The target is an Smr domain-containing protein from a Candidatus Lokiarchaeota archaeon, possibly a single domain of it: MSLLEINVHGHELWGAIDEVLSVLEECKINGDGEINIIHGYKHRQVLKNYFRSNKFLVEMAREGFRLKMKDISDPAISSFVLLLL

The starting design is a 94-residue minibinder: ETARERAIRALAEILRGILRRIDEAEEEEEEEELEEEFAEAVRELFREFRPELREFRGSRSARRRLLELLEGDEEATRLVDRAFSEFYLELMSQ

Structure prediction before any mutation:
């Protein structure tokens, strides 16, 4: 089992999305994995709102990454399980 | 060479000019106007190539190429990503 941490705090939304996709694409996860996206929560919550949205999950699935969001334990982090079929 | 590649190269030249003017700006109001000029230039690319740029593959390729031509400058990256973020947020509202 592997854990990926992707820190996008302070990035513009699109730069954050591009970084997340780049990390996922370069990682050859052959089993279940956990992914933590560190986005923050205090100022303009565009990143938090996007990464916790169903749209993010649908868009990642379209790119070939099926994610299931985990329960929220840290307001600055969104956590996911990468599902393989 | 595709029409999109020509447009990206032409855009890069325009953006380089604006970046130099931003570096030379002494007033916050002048810098703000130049950043809006930067954003407007990028929006023209989105208007011309909207079908291609609404897909992640297209947008990511265009961003990568544009930043390559701008030599990976940090300020350029911030302003480009802001413009792409605004475009993406517009798409999400549809």
């Amino acid at each position: 089992m592997s854990l990926l941490e992707i820190n996008v705090h302070g990035h513009e939304l699109w730069g954050a999305i591009d970084e997340v996709l780049s990390v996922l694409e370069e990682c050859k996860i052959n089993g279940d994995g956990e992914i933590n996206i560190i986005h923050g929560y205090k100022h303009r919550q565009v990143l938090k709102n996007y990464f916790r949205s169903n749209k993010f999950l649908v868009e990642m699935a379209r790119e070939g990454f099926r994610l299931k969001m985990k329960d929220i334990s840290d307001p600055a982090i969104s956590s996911f399980v990468l599902l393989l079929l | 060479e595709t029409a999109r590649e020509r447009a990206i190269r032409a855009l890069a030249e325009i953006l380089r000019g604006i970046l130099r003017r931003i570096d030379e700006a002494e007033e916050e109001e002048e810098e703000e106007e130049l950043e809006e000029e930067f954003a407007e230039a990028v929006r023209e690319l989105f208007r011309e190539f909207r079908p291609e740029l609404r897909e992640f593959r297209g947008s990511r390729s265009a961003r990568r190429r544009l930043l390559e031509l701008l030599e990976g400058d940090e300020e350029a990256t911030r302003l480009v990503d802001r413009a792409f973020s605004e475009f993406y947020l517009e798409l999400m509202s549809q």

The site is mostly helical. Target Leu13, Trp14, Ile17, Leu21 and Tyr50 offer nonpolar surface, accompanied by the acidic Glu12, Asp18, Glu25, Glu59 and Glu63. The binder meets them with helices 3 and 4.

All structures and binding changes here come from computational prediction, and none is measured. Each mutant is built on and compared with the incumbent, the best design so far.

## Mutant 1: positions 78 and 81

What happens when binder helix 4 takes two swaps, Arg78 to His and Asp81 to Leu?

Result: The pair is predicted to be strongly deleterious and is dropped. In the incumbent, Asp81 rests against target Glu12, which Arg78 only grazes. The mutant cannot be placed reliably. Leucine may suit this polar spot poorly, but the swaps are not separated.

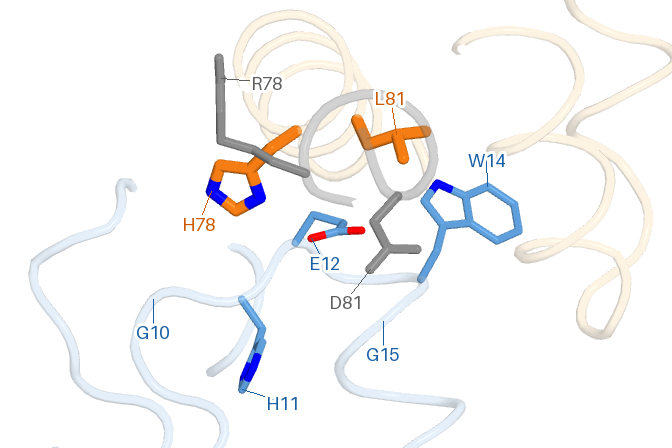
Arg78 to His and Asp81 to Leu, with old side chains gray, new ones orange, and target residues including Glu12, Trp14 and Gly15 blue. Only one of the repeated predictions is pictured each time, with dashes for its possible hydrogen bonds; the description keeps to bonds found in a majority of the models.

## Mutant 2: position 84

Does adding a hydroxyl on helix 4, through Phe84 to Tyr, matter?

Result: The swap is predicted to be neutral, so Phe84 stays. Both rings lie against target Trp14, suggesting that the aromatic surface does the work and the hydroxyl adds little.

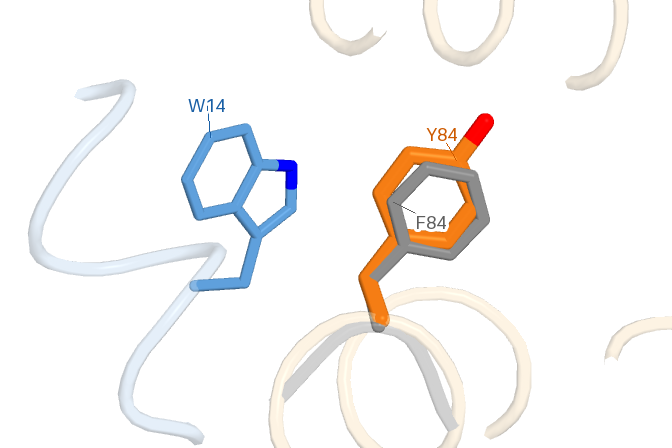
Phe84 to Tyr beside target Trp14.

## Mutant 3: positions 81 and 84

What if Phe84 to Tyr comes with Asp81 to Asn?

Result: The calculation heavily disfavors this mutant, and the incumbent stands. Asp81 and Phe84 touch target Glu12 and Trp14 respectively, but their replacements yield no dependable complex. Since Tyr84 alone is neutral, suspicion falls on Asn81, which keeps aspartate's size but lacks its charge and trades an acceptor oxygen for a hydrogen-bond donor.

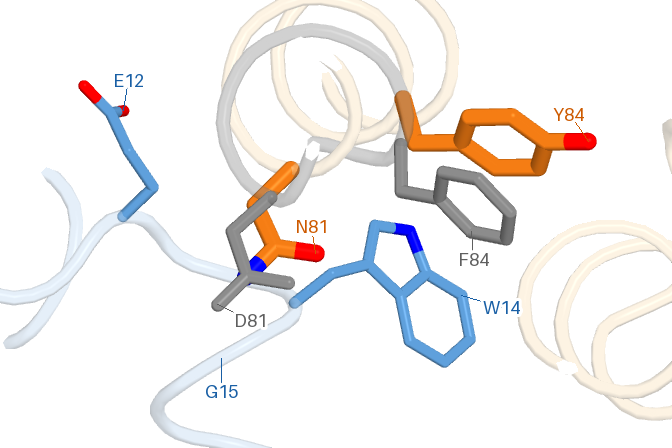
Asp81 to Asn and Phe84 to Tyr near target Glu12, Trp14 and Gly15.

## Mutant 4: position 92

How does Met92 to Leu fare, near the end of helix 4?

Result: Predicted binding is about the same, and Met92 is retained. Branched leucine meets target Tyr50 and Lys55 just as flexible methionine does, so either nonpolar shape appears adequate.

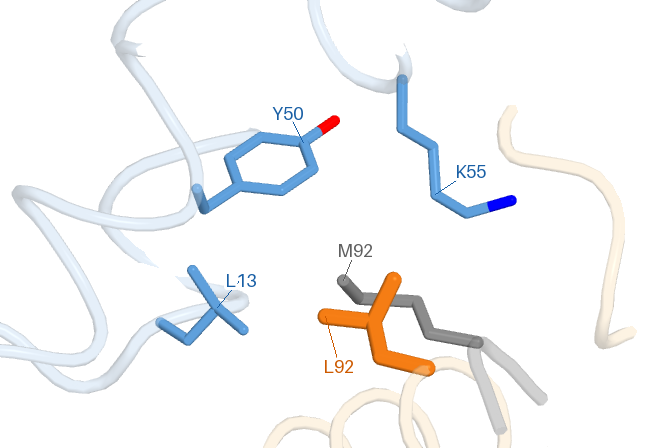
Met92 to Leu with target Leu13, Tyr50 and Lys55.

## Mutant 5: position 89

What does a larger side chain, Leu89 to Phe, do on the same helix?

Result: This mutant underperforms in silico and is set aside. Leu89 nestles against target Leu13, whereas with phenylalanine the binder's placement becomes uncertain. A broad, rigid ring may fit that space poorly.

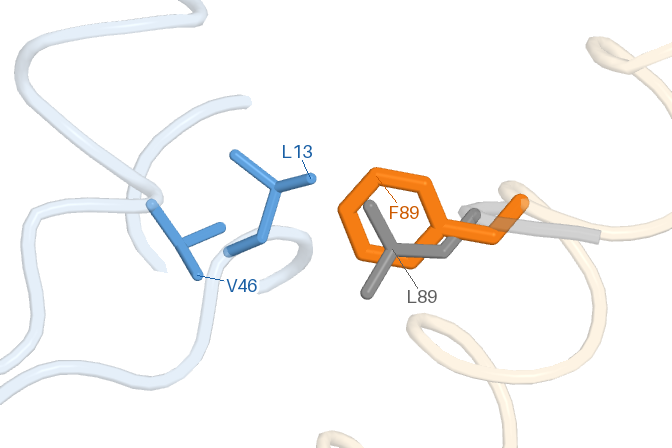
Leu89 to Phe near target Leu13 and Val46.

## Mutant 6: positions 60 and 88

What follows from Arg60 to Lys on helix 3 together with Tyr88 to Pro on helix 4?

Result: Binding is predicted to weaken sharply, and neither swap is kept. Arg60 touches target Trp14 and Leu21, forms salt bridges with Asp18 and Glu25, and hydrogen-bonds to Ser22. Tyr88 covers target Leu13, Trp14 and Ile17 and hydrogen-bonds to Tyr50 and Glu59. No trustworthy complex emerges for the mutant. Proline is a plausible culprit, since it removes a large side chain and disrupts helices, though its effect is not isolated.

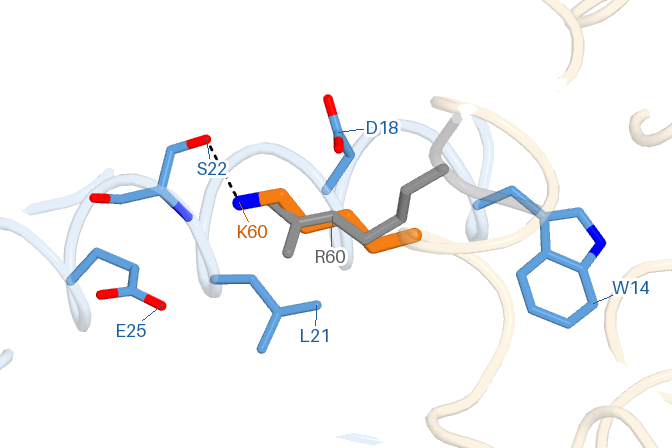
Arg60 to Lys with target Trp14, Asp18, Leu21, Ser22 and Glu25.

## Mutant 7: positions 60 and 63

How does helix 3 respond to Arg60 to Lys and Arg63 to Lys?

Result: The mutant underperforms badly in silico and is discarded. Both arginines lean on target Trp14 and pair with Asp18, while the double lysine version has no reliable placement. Charge is preserved, so the reach or flat shape of arginine probably matters at one or both positions in this setting.

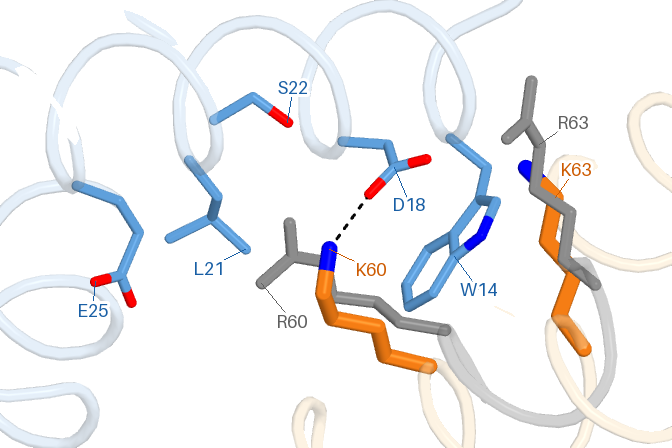
Arg60 to Lys and Arg63 to Lys near target Trp14, Asp18 and Glu25.

## Mutant 8: positions 84 and 89

Where does Phe84 to Tyr lead when joined by Leu89 to Ala?

Result: The combination is disfavored by the calculation, leaving the incumbent in place. The original residues contact target Trp14 and Leu13 respectively, and the new contacts cannot be assigned with confidence. Given that Tyr84 is tolerated alone, alanine is probably too short to cover target Leu13.

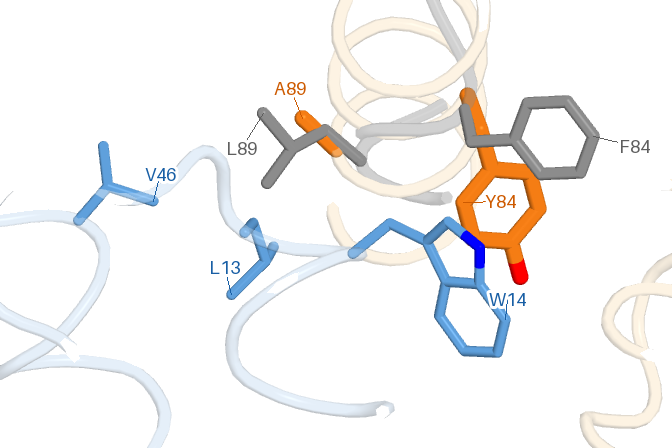
Phe84 to Tyr and Leu89 to Ala with target Leu13, Trp14 and Val46.

## Mutant 9: positions 59 and 60

What about neighboring swaps on helix 3, Ser59 to Gln and Arg60 to Lys?

Result: The pair is predicted to strengthen binding and becomes the incumbent. Gln59 keeps serine's contact with target Trp14 and adds a hydrogen bond to it. Lys60 holds on to target Trp14 and Asp18 but gives up Leu21, Ser22 and Glu25. Elsewhere, binder Met92 gains a backbone hydrogen bond to target Lys55, and binder Arg63 loses its salt bridge. The longer residue at 59 may outweigh the losses, but neither swap can be credited alone.

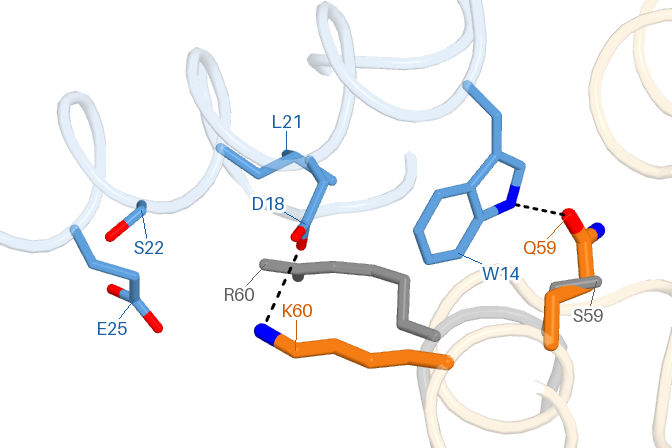
Ser59 to Gln and Arg60 to Lys near target Trp14, Asp18 and Leu21.

## Mutant 10: position 63

What is the effect of Arg63 to Pro within helix 3?

Result: The swap is predicted to be highly deleterious, so Arg63 remains. Arginine lies along target Trp14, and with proline no convincing complex forms. Proline lacks the backbone NH that a helix uses for hydrogen bonding, so it likely distorts this binding helix as well as removing a contact.

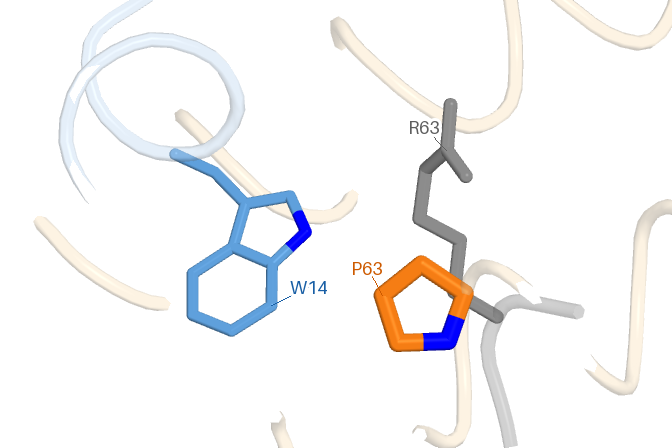
Arg63 to Pro beside target Trp14.

## Mutant 11: positions 59 and 88

How do Gln59 to Leu and Tyr88 to Lys, one on each binding helix, perform together?

Result: The calculation favors them, and both carry forward. Leu59 loses the hydrogen bond to target Trp14 but still presses against it. Tyr88, by now contacting only target Ile17 and Tyr50, gives way to a lysine that also reaches Leu13 and Trp14 and forms a salt bridge with target Glu59. Lysine's hydrocarbon stem and charged tip plausibly suit this mixed surface, although the credit cannot be divided. Meanwhile, binder Phe56 trades target Asp18 and Leu21 for Glu59, Met60 and Glu63, and binder Lys60 loses its bridge to target Asp18.

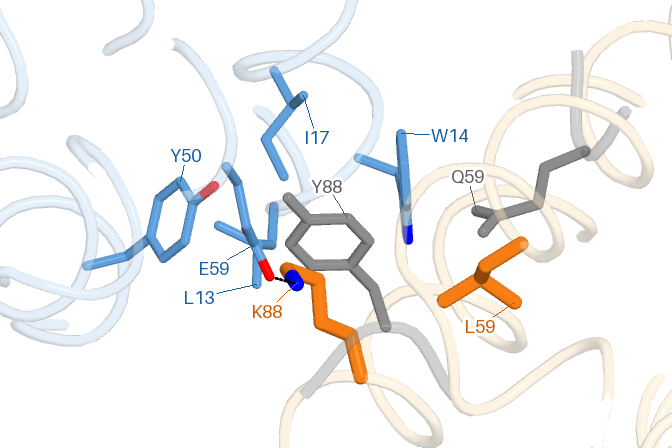
Gln59 to Leu and Tyr88 to Lys with target Leu13, Trp14, Ile17, Tyr50 and Glu59.

## Mutant 12: position 63

What comes of placing an aromatic ring on helix 3, with Arg63 to Phe?

Result: Predicted binding weakens greatly, and the swap is rejected. In this incumbent, Arg63 touches target Trp14 and again has a salt bridge to Asp18. The mutant's position on the target is unresolved, perhaps because this particular design relies on that charge pair.

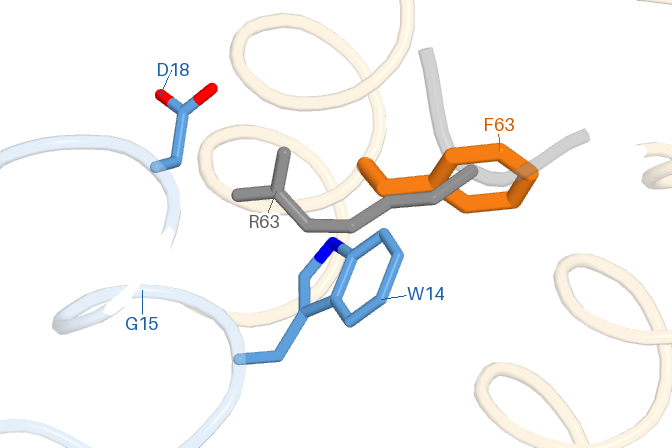
Arg63 to Phe near target Trp14, Gly15 and Asp18.

## Mutant 13: positions 45 and 88

What happens with Leu45 to Phe on helix 2, plus the reversal Lys88 to Tyr?

Result: The mutant outperforms the incumbent in silico and replaces it. Tyr88 forfeits the salt bridge to target Glu59, keeps Leu13, Trp14, Ile17 and Tyr50, and adds Lys55. Neither residue at binder position 45 makes steady contact with the target, so any effect there is presumably indirect, perhaps through packing among the binder's helices. The contacts do not settle which swap helps.

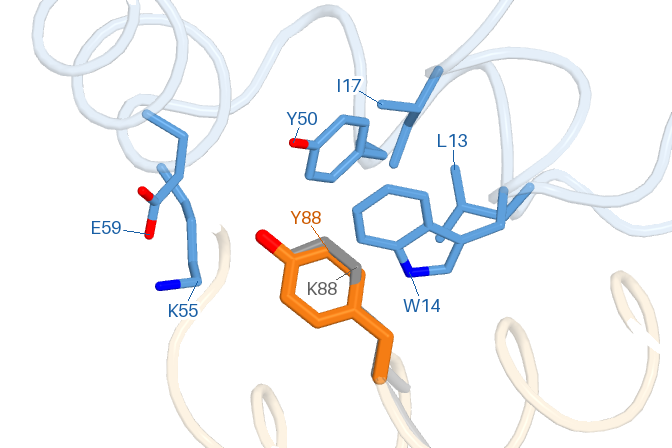
Lys88 to Tyr among target Leu13, Trp14, Ile17, Tyr50, Lys55 and Glu59.

## Mutant 14: position 63

How does Arg63 to Phe fare on this incumbent?

Result: Here it is predicted to be beneficial, and it is adopted. Phe63 lies against target Trp14 and Asp18 as arginine does, without the salt bridge. Binder Arg64 gains contact with target Asp18, binder Arg57 with target Glu63, and binder Asp81 hydrogen-bonds to the backbone of target Glu12. Binder Lys60 and Arg82 lose their packing on target Trp14 and Glu12 respectively.

The ring may suit Trp14 provided that Arg64 can attend to Asp18. Only Phe45 and Tyr88 distinguish this design from mutant 12, so changes elsewhere can reverse a swap's predicted effect.

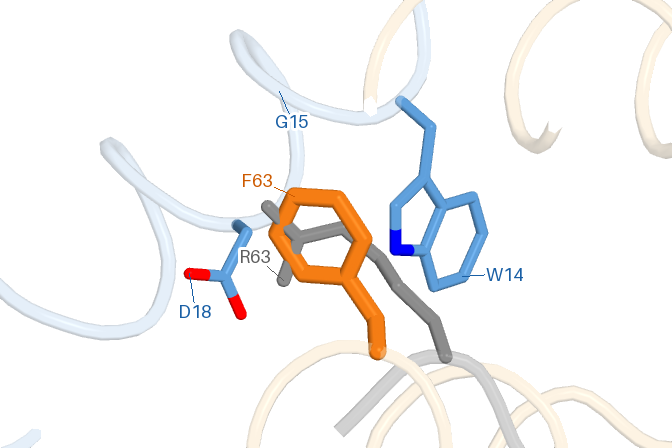
Arg63 to Phe with target Trp14, Gly15 and Asp18.

## Mutant 15: positions 57 and 60

What if helix 3 becomes more negative, through Arg57 to Ala and Lys60 to Glu?

Result: The pair is strongly disfavored by the calculation and goes no further. Arg57 and Lys60 both form salt bridges with target Glu63. Arg57 also hydrogen-bonds to the backbone of target Arg62, and Lys60 touches target Leu21. Neither replacement holds a lasting contact, and the binder shifts on the target. Lost attraction and new repulsion at this acidic surface are likely explanations.

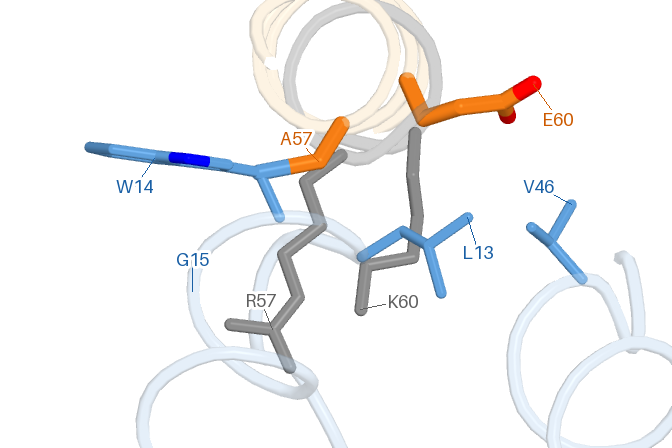
Arg57 to Ala and Lys60 to Glu, with the old binder overlaid on the new pose, and target Leu13, Trp14, Gly15 and Val46.

## Mutant 16: positions 60 and 64

What do Lys60 to Arg and Arg64 to Glu do, one helical turn apart?

Result: They are predicted to weaken binding, so the incumbent holds. Arg60 keeps lysine's contacts with target Leu21 and Glu63 and adds a bridge to Glu25. Glu64, however, loses arginine's bridges to target Asp18 and Glu25 and puts a negative charge near Asp18. That reversal probably costs more than Arg60 returns.

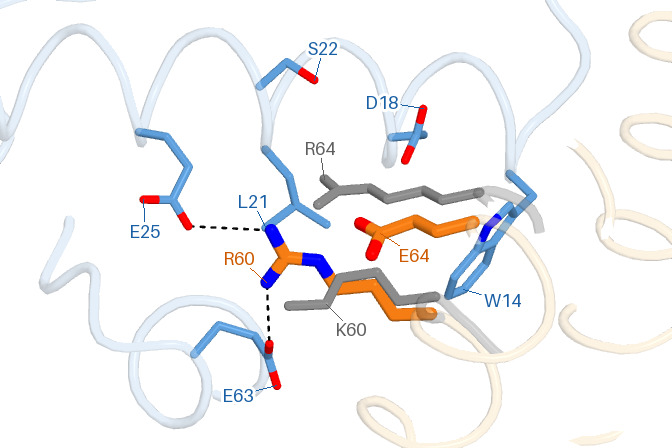
Lys60 to Arg and Arg64 to Glu near target Asp18, Leu21, Glu25 and Glu63.

## Mutant 17: positions 63 and 82

How does the binder take Phe63 to Met on helix 3 with Arg82 to Gly on helix 4?

Result: The mutant underperforms by a wide margin in silico and is not kept. Phe63 sits against target Trp14 and Asp18, while Arg82 merely brushes target Glu12. With no reliable model of the new complex, the cause stays open: methionine lacks the flat ring, and glycine tends to loosen helices.

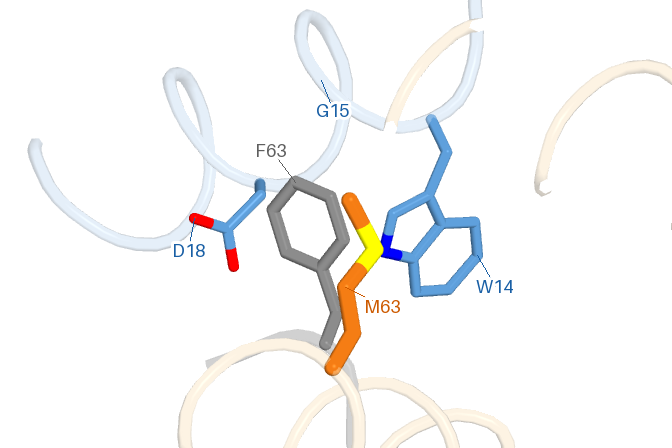
Phe63 to Met, with the mutant overlaid on the earlier design's pose, near target Trp14, Gly15 and Asp18.

## Mutant 18: position 59

Does Leu59 to Gln on helix 3 make a difference by itself?

Result: The calculation finds it neutral, and Leu59 stays. Both residues touch target Trp14, and glutamine adds a hydrogen bond to it. Losses elsewhere, including the hydrogen bond from binder Tyr88 to target Tyr50, may offset that gain.

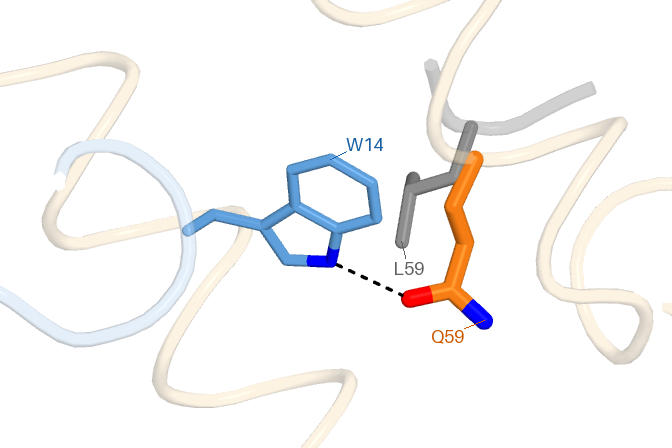
Leu59 to Gln beside target Trp14.

## Mutant 19: positions 57 and 82

What is the outcome of Arg57 to Lys on helix 3 with Arg82 to Lys on helix 4?

Result: Predicted binding is essentially unchanged, and the incumbent remains. Lys57 reproduces the salt bridge to target Glu63 and the hydrogen bond to the backbone of target Arg62. Lys82 only skims target Glu12, as arginine does. Either basic residue seems to serve.

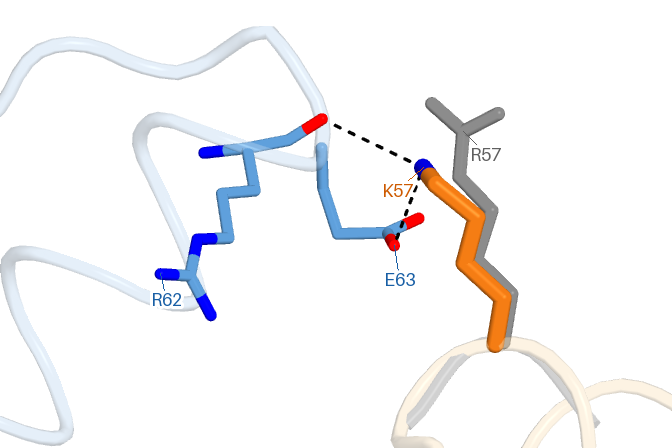
Arg57 to Lys with target Arg62 and Glu63.

## What the target wants

The best design is mutant 14: ETARERAIRALAEILRGILRRIDEAEEEEEEEELEEEFAEAVREFFREFRPELREFRGLKSAFRRLLELLEGDEEATRLVDRAFSEFYLELMSQ

It differs from the start by Leu45 to Phe, Ser59 to Leu, Arg60 to Lys and Arg63 to Phe. It far outperforms the start in silico, and its interface is predicted with confidence.

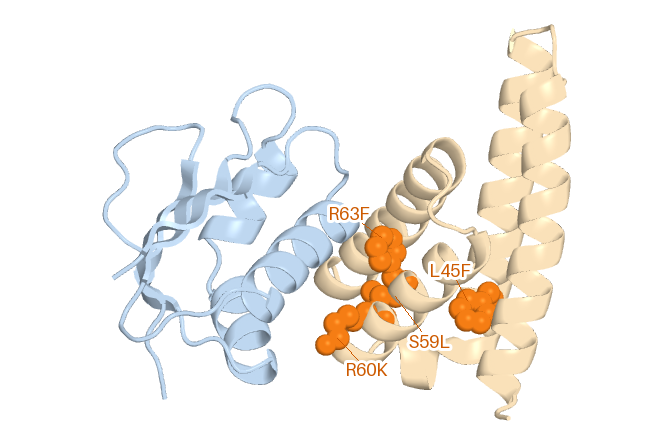
The final complex, with the target pale blue, the binder pale orange and side chains that differ from the start as orange spheres.

The predictions favor a binder that surrounds target Trp14 and covers the nonpolar surface beside it, using binder Phe56, Leu59, Phe63, Phe84 and Tyr88. Position 59 accepts leucine or glutamine, 84 phenylalanine or tyrosine, and nearby 92 methionine or leucine. Position 89 appears to want leucine's size, and Phe63 is favored only in the design carrying Phe45 and Tyr88.

Around this core, the models favor basic side chains at binder positions 57, 60 and 64, facing target Asp18, Glu25 and Glu63. Binder Asp81 and Ser85 hydrogen-bond to the target backbone from Glu12 to Gly15, and the aspartate seems hard to replace. The roles of Ser85 and Phe56 rest on modelled contacts alone.

The calculations argue against acidic residues on the binding face of helix 3, and against proline, and possibly glycine, in the binding helices. They also suggest judging a swap afresh whenever the design around it changes.